# Shaping a minibinder against DsrE

The target is the archaeal sulfur reduction protein DsrE, or possibly one domain of it: MTKKIIVIVTQPPYGKEEAYGAIPLASAQTAVDNEAEVIFVSGGVHSVVKGQQTGYGSPAVWKKDVPSIENEIKEHLDIVNFYVVDSYLKKRGISDNEIIEGVKKITLSNLTDKILESDVTLVF

The starting design is an 89-residue minibinder: MSEFEKAFEKFSNEEIREIFELIMKAIGEDSDKKEKGVTFVLSSGDLFSTMMEIIANAKSPKEAADKVIDLFLEEAERYEKEEEEEENQ

The predicted pose of the binder on its target:
Amino acid sequence: MTKKIIVIVTQPPYGKEEAYGAIPLASAQTAVDNEAEVIFVSGGVHSVVKGQQTGYGSPAVWKKDVPSIENEIKEHLDIVNFYVVDSYLKKRGISDNEIIEGVKKITLSNLTDKILESDVTLVF
Amino acid sequence: MSEFEKAFEKFSNEEIREIFELIMKAIGEDSDKKEKGVTFVLSSGDLFSTMMEIIANAKSPKEAADKVIDLFLEEAERYEKEEEEEENQ
């Protein structure tokens, strides 16, 4: 049976390595026949905003060409399902045209259903 | 330099992916032992940084994965024990 592991990103990408670690960890599921979903909530929704300077010094500093969190998302769009919860976008005044293409908006109710359906939830 | 940076300097991207694949497989398999889903809060209690420190100091991708899996399984067992004690109080 395919395991459903969801990754919820709560921490903003500014100065926090968790947001950067969440994406490669989530993507590793596809090699072992697990579904890969990453859901941005709360402060984490800033990760899906275009043009942000999100380089937490650690990854960006030790590799000059380490992609931004935006590029990490774009590079994984074909193997990871990325979602953002709409109410958090609204609270922060983030409009649809500011969101990275390929990231799907869901409701808080949809998030609740995904958590209840999952076998493992990882919160970053 | 953070443990996160040290881990990515120590291992190639392919090796890091191998480590993460082994971890995700083990966590998924362990979830079969539970009636309900399991949650790990990596942003709390230094769990994420401890994981990266283990990886940064491991001799191989397999050793890194094995030790991180132990960390996560011990964490899950601790939470279950704490929940039982709270329910019995």

The site on the target combines a largely nonpolar helical face around Pro24, Leu25 and Ala28, a strand from Val120 to Phe124, and a loop carrying Trp62. The binder meets it with three of its four helices and a short strand that pairs with the target's.

All structures and binding effects here are computed rather than measured, and may be mistaken. Each variant carries substitutions in the binder and is compared with the baseline, the best design so far.

## The binder's helices and the loop after its strand

What does E83L do in the binder's fourth helix? Predicted binding is greatly improved, and this variant becomes the baseline. Neither glutamate nor leucine keeps contact with the target. Elsewhere, binder Glu5, Ile27 and Leu47 gain contacts with target Tyr56, Ile5 and Phe124, respectively, while hydrogen bonds to target Ser27 and Val123 disappear. Leucine may stabilize the helix, but the contacts alone do not explain the gain.

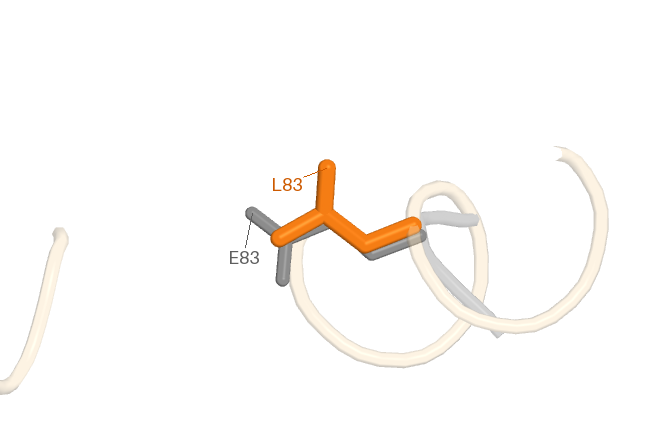
E83L, with the old binder laid onto the new pose and no target residue near enough to draw; close-ups show old side chains in gray, new ones in orange and target residues in blue. The close-ups each come from a single predicted structure, whose polar contacts are dashed; the description keeps to bonds found in a majority of the models.

How does R17M fare in the second helix? Predicted binding is reduced. The arginine only grazes target Ser27, Ala28 and Thr30, whereas methionine rests against target Pro24 and Ala28. However, the three contacts gained with E83L are lost, which may outweigh the closer local fit.

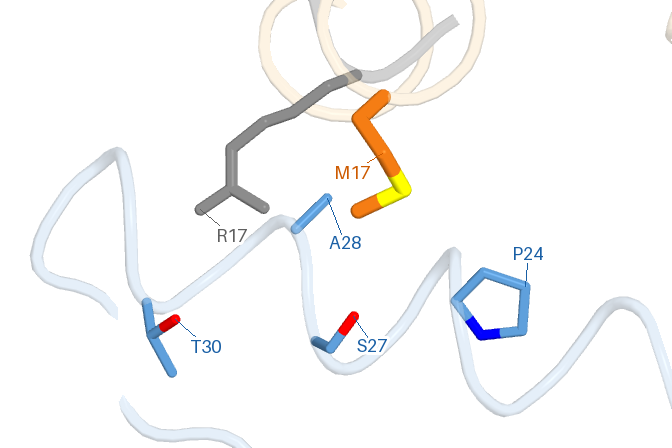
R17M beside target Pro24, Ser27, Ala28 and Thr30.

What happens with E29K/T50E, in the second and third helices? The modelled interface deteriorates sharply. Neither position holds on to the target before or after. One substitution reverses a charge and the other adds one, so the effect may act through the binder's own structure, but their shares cannot be separated.

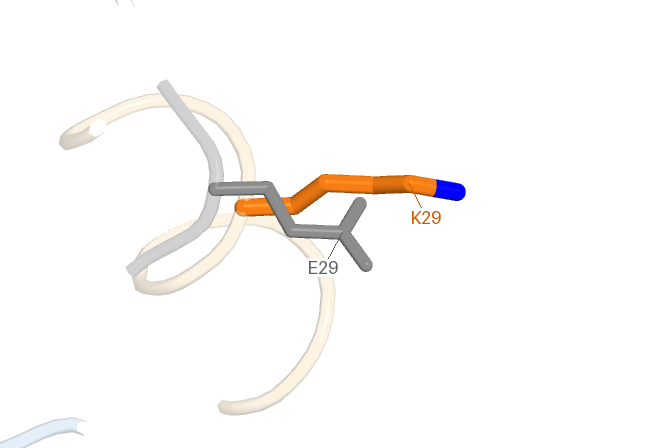
E29K, with no target residue close enough to show.

What about S44A, in the loop after the binder's strand? It is computed to be unfavorable. Neither side chain makes a lasting target contact, yet binder Leu47 loses target Phe124 and binder Phe72 loses target Leu122. The serine hydroxyl may help shape the loop.

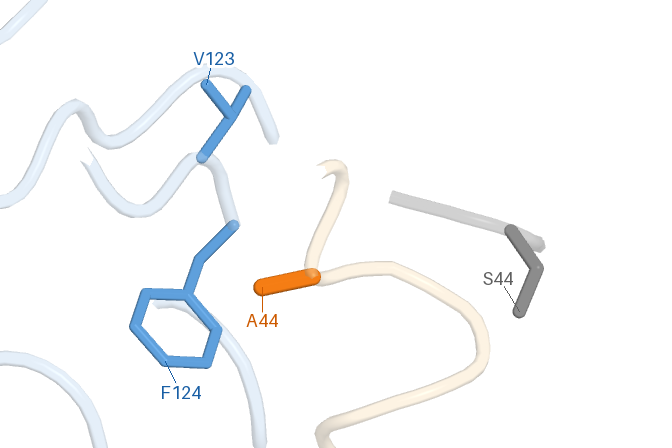
S44A near target Val123 and Phe124, with the old binder superimposed on the new pose.

How does E5M affect the first helix? Predicted binding is greatly reduced. Binder Glu5 touches target Tyr56 and sits near the similarly negative target Glu17. Methionine removes that repulsion and reaches both Tyr56 and Trp62 of the target. But the binder settles differently, losing contacts with target Gly21, Ile5 and Asp119, which may cost more than it gains.

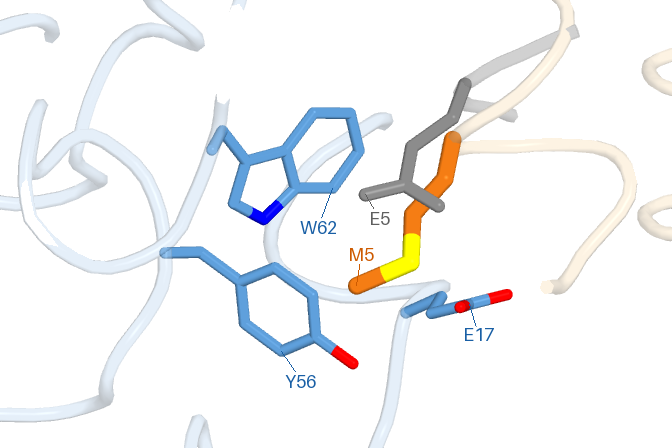
E5M among target Glu17, Tyr56 and Trp62.

## The paired strands and their surroundings

What comes of V38I/V41I/F72Y, in the strand and fourth helix? Predicted binding falls steeply, and the binder can no longer be placed reliably. In the baseline, the valines brush target Asp119 and Val123, and binder Phe72 lies against target Leu122. Extra bulk or a hydroxyl beside that leucine could disturb the fit, though no single substitution can be blamed.

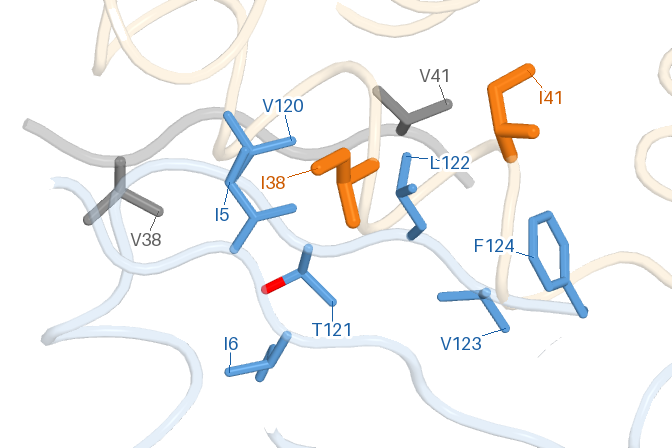
V38I/V41I laid onto the earlier pose, alongside target Val120 to Phe124.

And F40L/S44A, in the strand and adjoining loop? The pair is computed to be strongly unfavorable, with no dependable binding arrangement. Binder Phe40 makes only light contact with target Thr121 in the baseline. Since S44A is unfavorable by itself, this result says little about leucine at position 40.

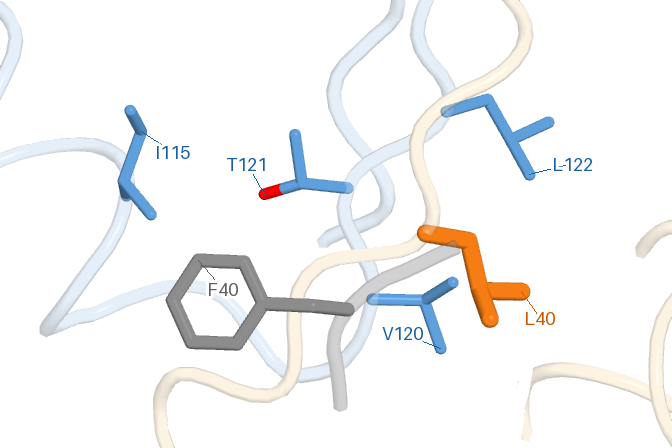
F40L overlaid on the earlier pose, near target Ile115, Val120, Thr121 and Leu122.

What does E5M/L73K do, in the first and fourth helices? The modelled interface deteriorates badly, leaving the binder's position uncertain. E5M again removes the glutamate beside target Tyr56 and Glu17. Binder Leu73 has no persistent target contact, so lysine there might disturb the binder's own packing, but E5M alone already carries a large penalty.

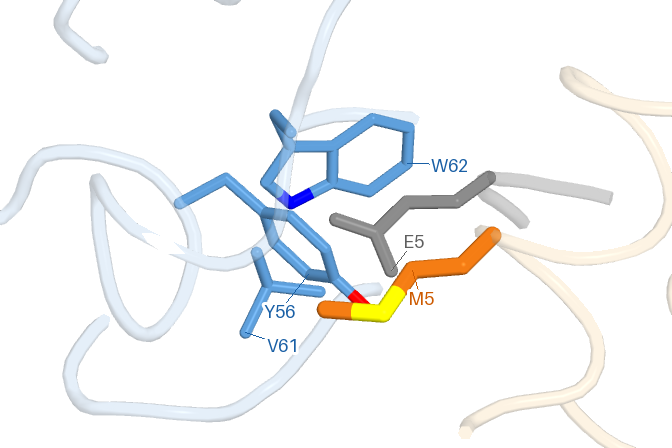
E5M near target Tyr56, Val61 and Trp62.

## The second, third and fourth helices

How does M24E fare in the second helix? Predicted binding drops sharply, and no trustworthy complex emerges. Binder Met24 nestles among target Ile5, Leu25, Gln29 and Leu122. Glutamate would bring a charge into this mostly nonpolar pocket, probably paying heavily to shed its surrounding water.

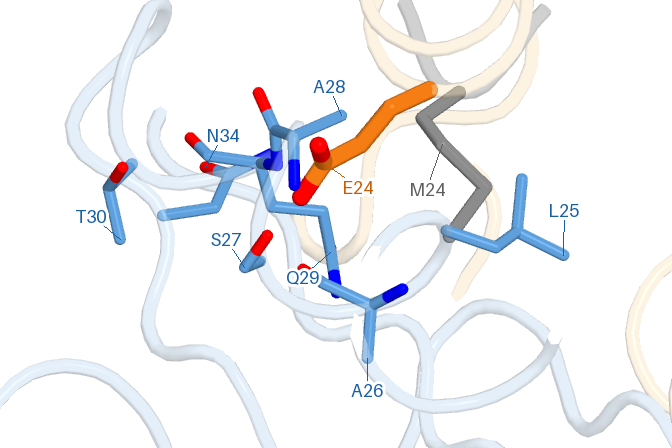
M24E laid onto the earlier pose, beside target Leu25, Ala28 and Gln29.

What follows from F48Q in the third helix? It is computed to be highly unfavorable, and the docking becomes uncertain. The ring of binder Phe48 covers target Glu17, Glu18, Gly21 and Phe124. Glycine leaves room for a broad, flat side chain, and the smaller, polar glutamine probably cannot fill that space.

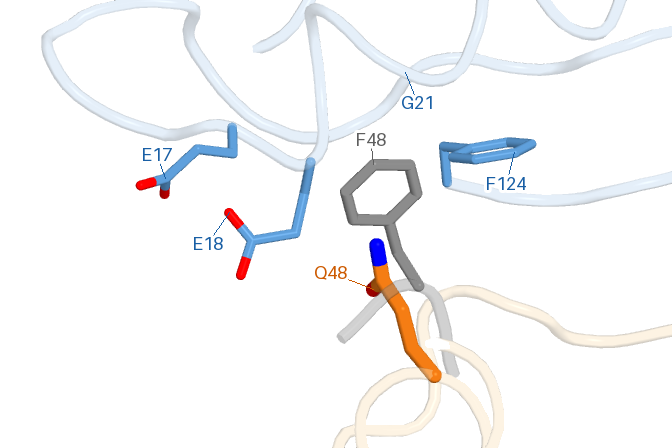
F48Q with target Glu17, Glu18, Gly21 and Phe124.

What is the effect of K62R in the fourth helix? Predicted binding is greatly reduced. The positive charge is preserved, and neither residue engages the target. Binder Phe4 loses its contact with target Tyr20, but the contacts offer no clear reason for so large an effect.

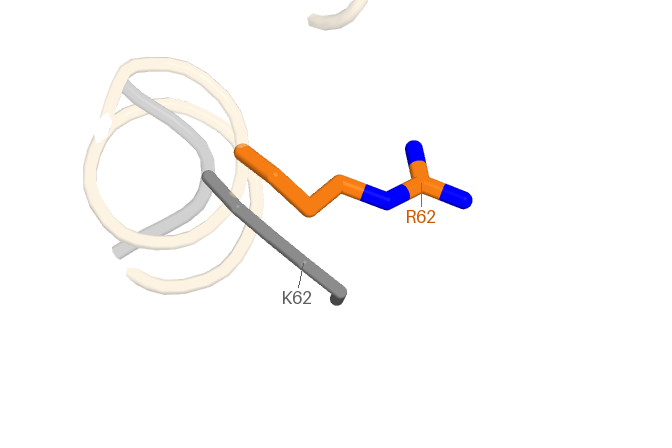
K62R, with no target residue within drawing range.

## The first helix and other contact points

How does F8Y/F40L fare, in the first helix and strand? The modelled interface improves, and both substitutions join the baseline. Binder Phe8 has no regular contact in the previous baseline, while Tyr8 just reaches target Pro24. Binder Leu40 forms a backbone hydrogen bond with target Thr121, which Phe40 only skims. Leucine may let the strands pair more closely, although neither substitution is tested alone.

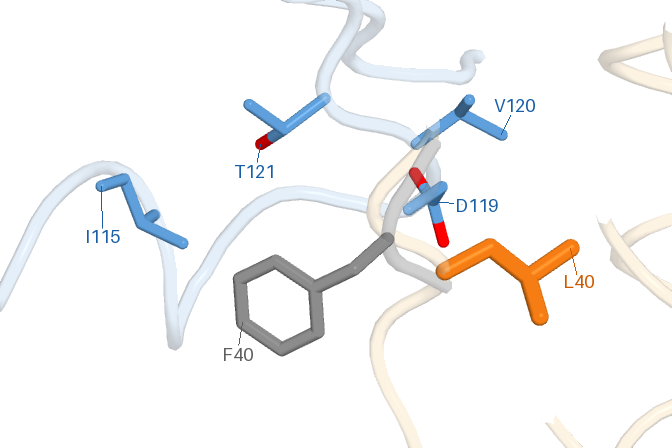
F40L beside target Ile115, Asp119, Val120 and Thr121.

What does E5M/E9W/E21A do across the first two helices? Predicted binding is improved, and all three are carried forward. Binder Met5 trades the glutamate's place near target Tyr56 and Glu17 for target Trp62 and Val66. Binder Trp9 lies against target Trp62 and Lys63, where Glu9 had no stable partner. Binder Ala21 keeps target Ala28 and exchanges Ala31 for Val32 as the binder repositions.

Replacing three acids with nonpolar groups plausibly suits these surfaces. E5M is unfavorable alone on an earlier baseline, so its effect may depend on its neighbors, and the credit here belongs to the set.

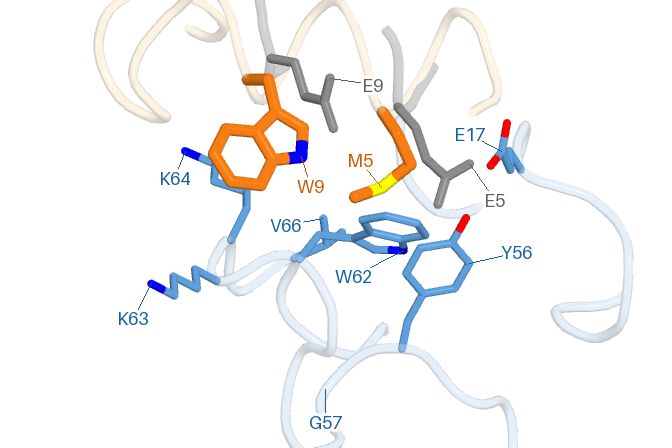
E5M/E9W near target Glu17, Tyr56, Trp62, Lys63 and Val66.

What happens with S31T/L40M/F48Q, spanning the second helix, strand and third helix? The modelled interface deteriorates severely, with no reliable placement. In the baseline, binder Ser31 touches target Asp119, while binder Leu40 bonds to the backbone of target Thr121 and Val123 and leans on Leu122. F48Q again removes the ring over target Gly21 and Phe124. That loss could suffice, so the other substitutions cannot be judged.

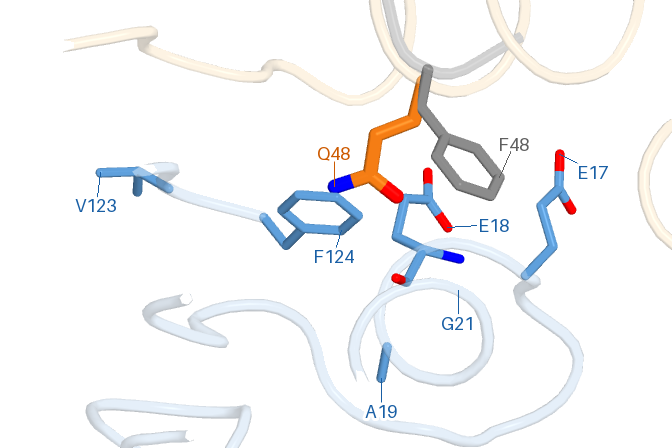
F48Q with target Glu17, Glu18, Gly21, Val123 and Phe124.

How about F4W in the first helix? It is computed to be unfavorable. Binder Phe4 sits against target Glu17, Tyr20 and Val66. Tryptophan keeps the first two and adds target Gly21 and Tyr56, but gives up Val66. The larger ring may fit less comfortably despite its wider reach.

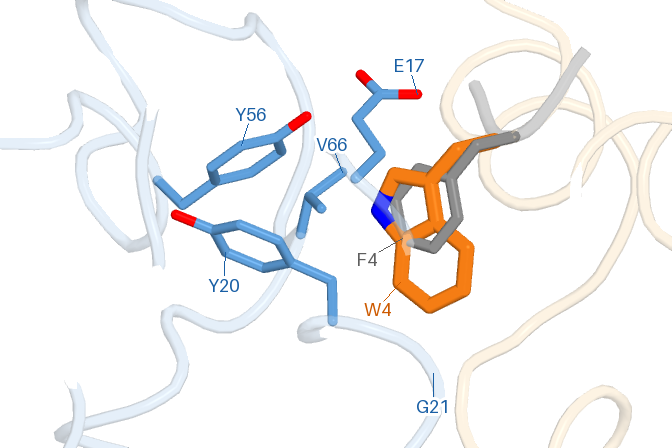
F4W among target Glu17, Tyr20, Gly21, Tyr56 and Val66.

## Around the loop beside target Phe124

What does K25E/S43G/A56K do, in the second helix, loop and third helix? Predicted binding is much reduced, and the complex is poorly defined. In the baseline, binder Lys25 rests on target Val32, and Ala56 has no lasting target contact. Binder Ser43 touches target Gln11 and Phe124 and bonds to the backbone of Val123. Glycine could loosen this loop, though either charge change may also contribute.

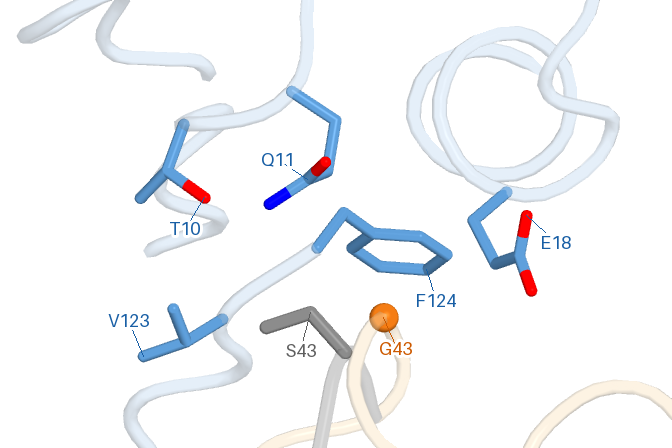
S43G near target Thr10, Gln11, Glu18, Val123 and Phe124.

What comes of Y8K/A21T/S43T, in the first two helices and the loop? The combination is computed to be very unfavorable, and the binder's placement is doubtful. Binder Tyr8 now lies against target Lys64, with a backbone hydrogen bond, so lysine there could bring positive charges together. Branched threonines might crowd binder position 21 against target Ala28 and Val32, or position 43 against target Gln11 and Phe124. These possibilities remain unseparated.

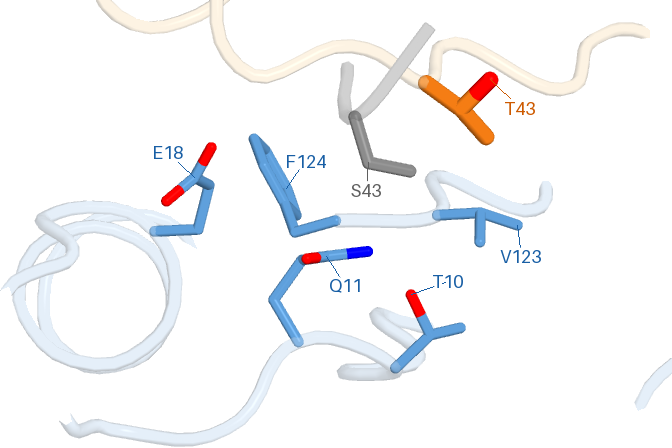
S43T near target Thr10, Gln11, Glu18, Val123 and Phe124.

How does L42D fare just after the strand? Predicted binding is reduced. Binder Leu42 contacts target Leu122 and Phe124. Aspartate keeps Phe124 and the backbone hydrogen bond to target Val123, but loses Leu122 and approaches the negative target Glu18. Poorer nonpolar coverage and charge repulsion probably both matter.

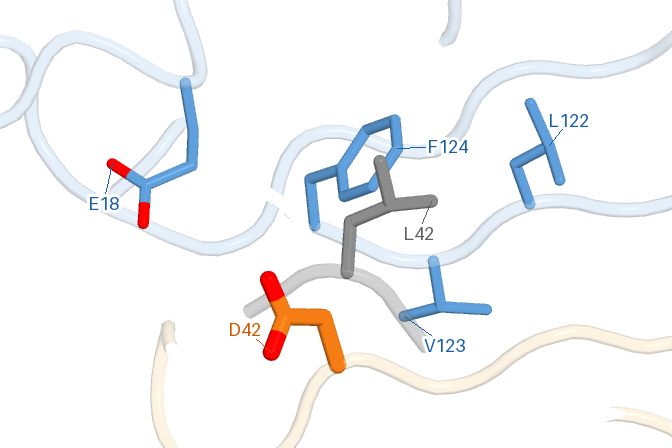
L42D with target Glu18, Leu122, Val123 and Phe124.

## The whole interface

The best design carries E5M/F8Y/E9W/E21A/F40L/E83L. Its predicted binding is greatly improved over the start, and its interface is modelled with confidence.

Its sequence is: MSEFMKAYWKFSNEEIREIFALIMKAIGEDSDKKEKGVTLVLSSGDLFSTMMEIIANAKSPKEAADKVIDLFLEEAERYEKELEEEENQ

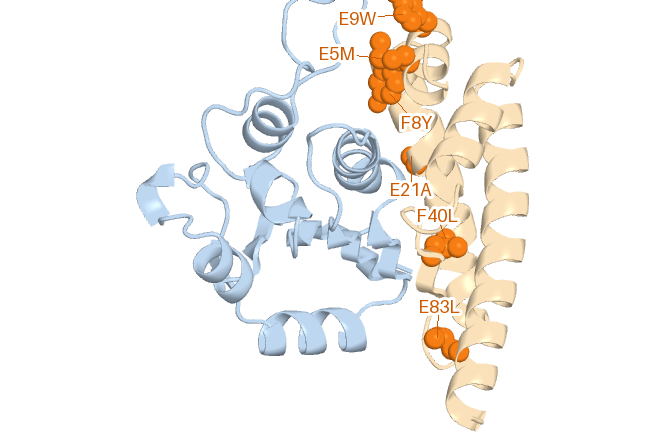
The final complex, with the target in pale blue, the binder in pale orange and side chains that differ from the start as orange spheres.

## What DsrE wants from a binder

The predictions favor nonpolar side chains at the heart of the site: binder Met24 in the pocket by target Leu25 and Leu122, binder Phe48 over target Gly21 and Phe124, and binder Leu42 against target Leu122 and Phe124. They also favor keeping the backbone pairing from binder Val38 to Ser43, with leucine accepted at position 40 and serine preferred to alanine at 44.

Toward the edge, binder Phe4 is preferred to tryptophan beside target Tyr20, and binder Arg17 to methionine. In the final model that arginine hydrogen-bonds to target Ser27 and forms a salt bridge with target Glu72. Binder Met5 and Trp9 against target Trp62, with binder Ala21 by target Ala28, are favored as a group, as is the pair Tyr8 and Leu40.

The predictions argue against acids at binder positions 24 and 42 and against swapping the ring at 48 for glutamine. They also caution against assuming that positions away from the target are free to change: binder Leu83 and Lys62 are both strongly preferred to the alternatives tried, without any lasting contact of their own.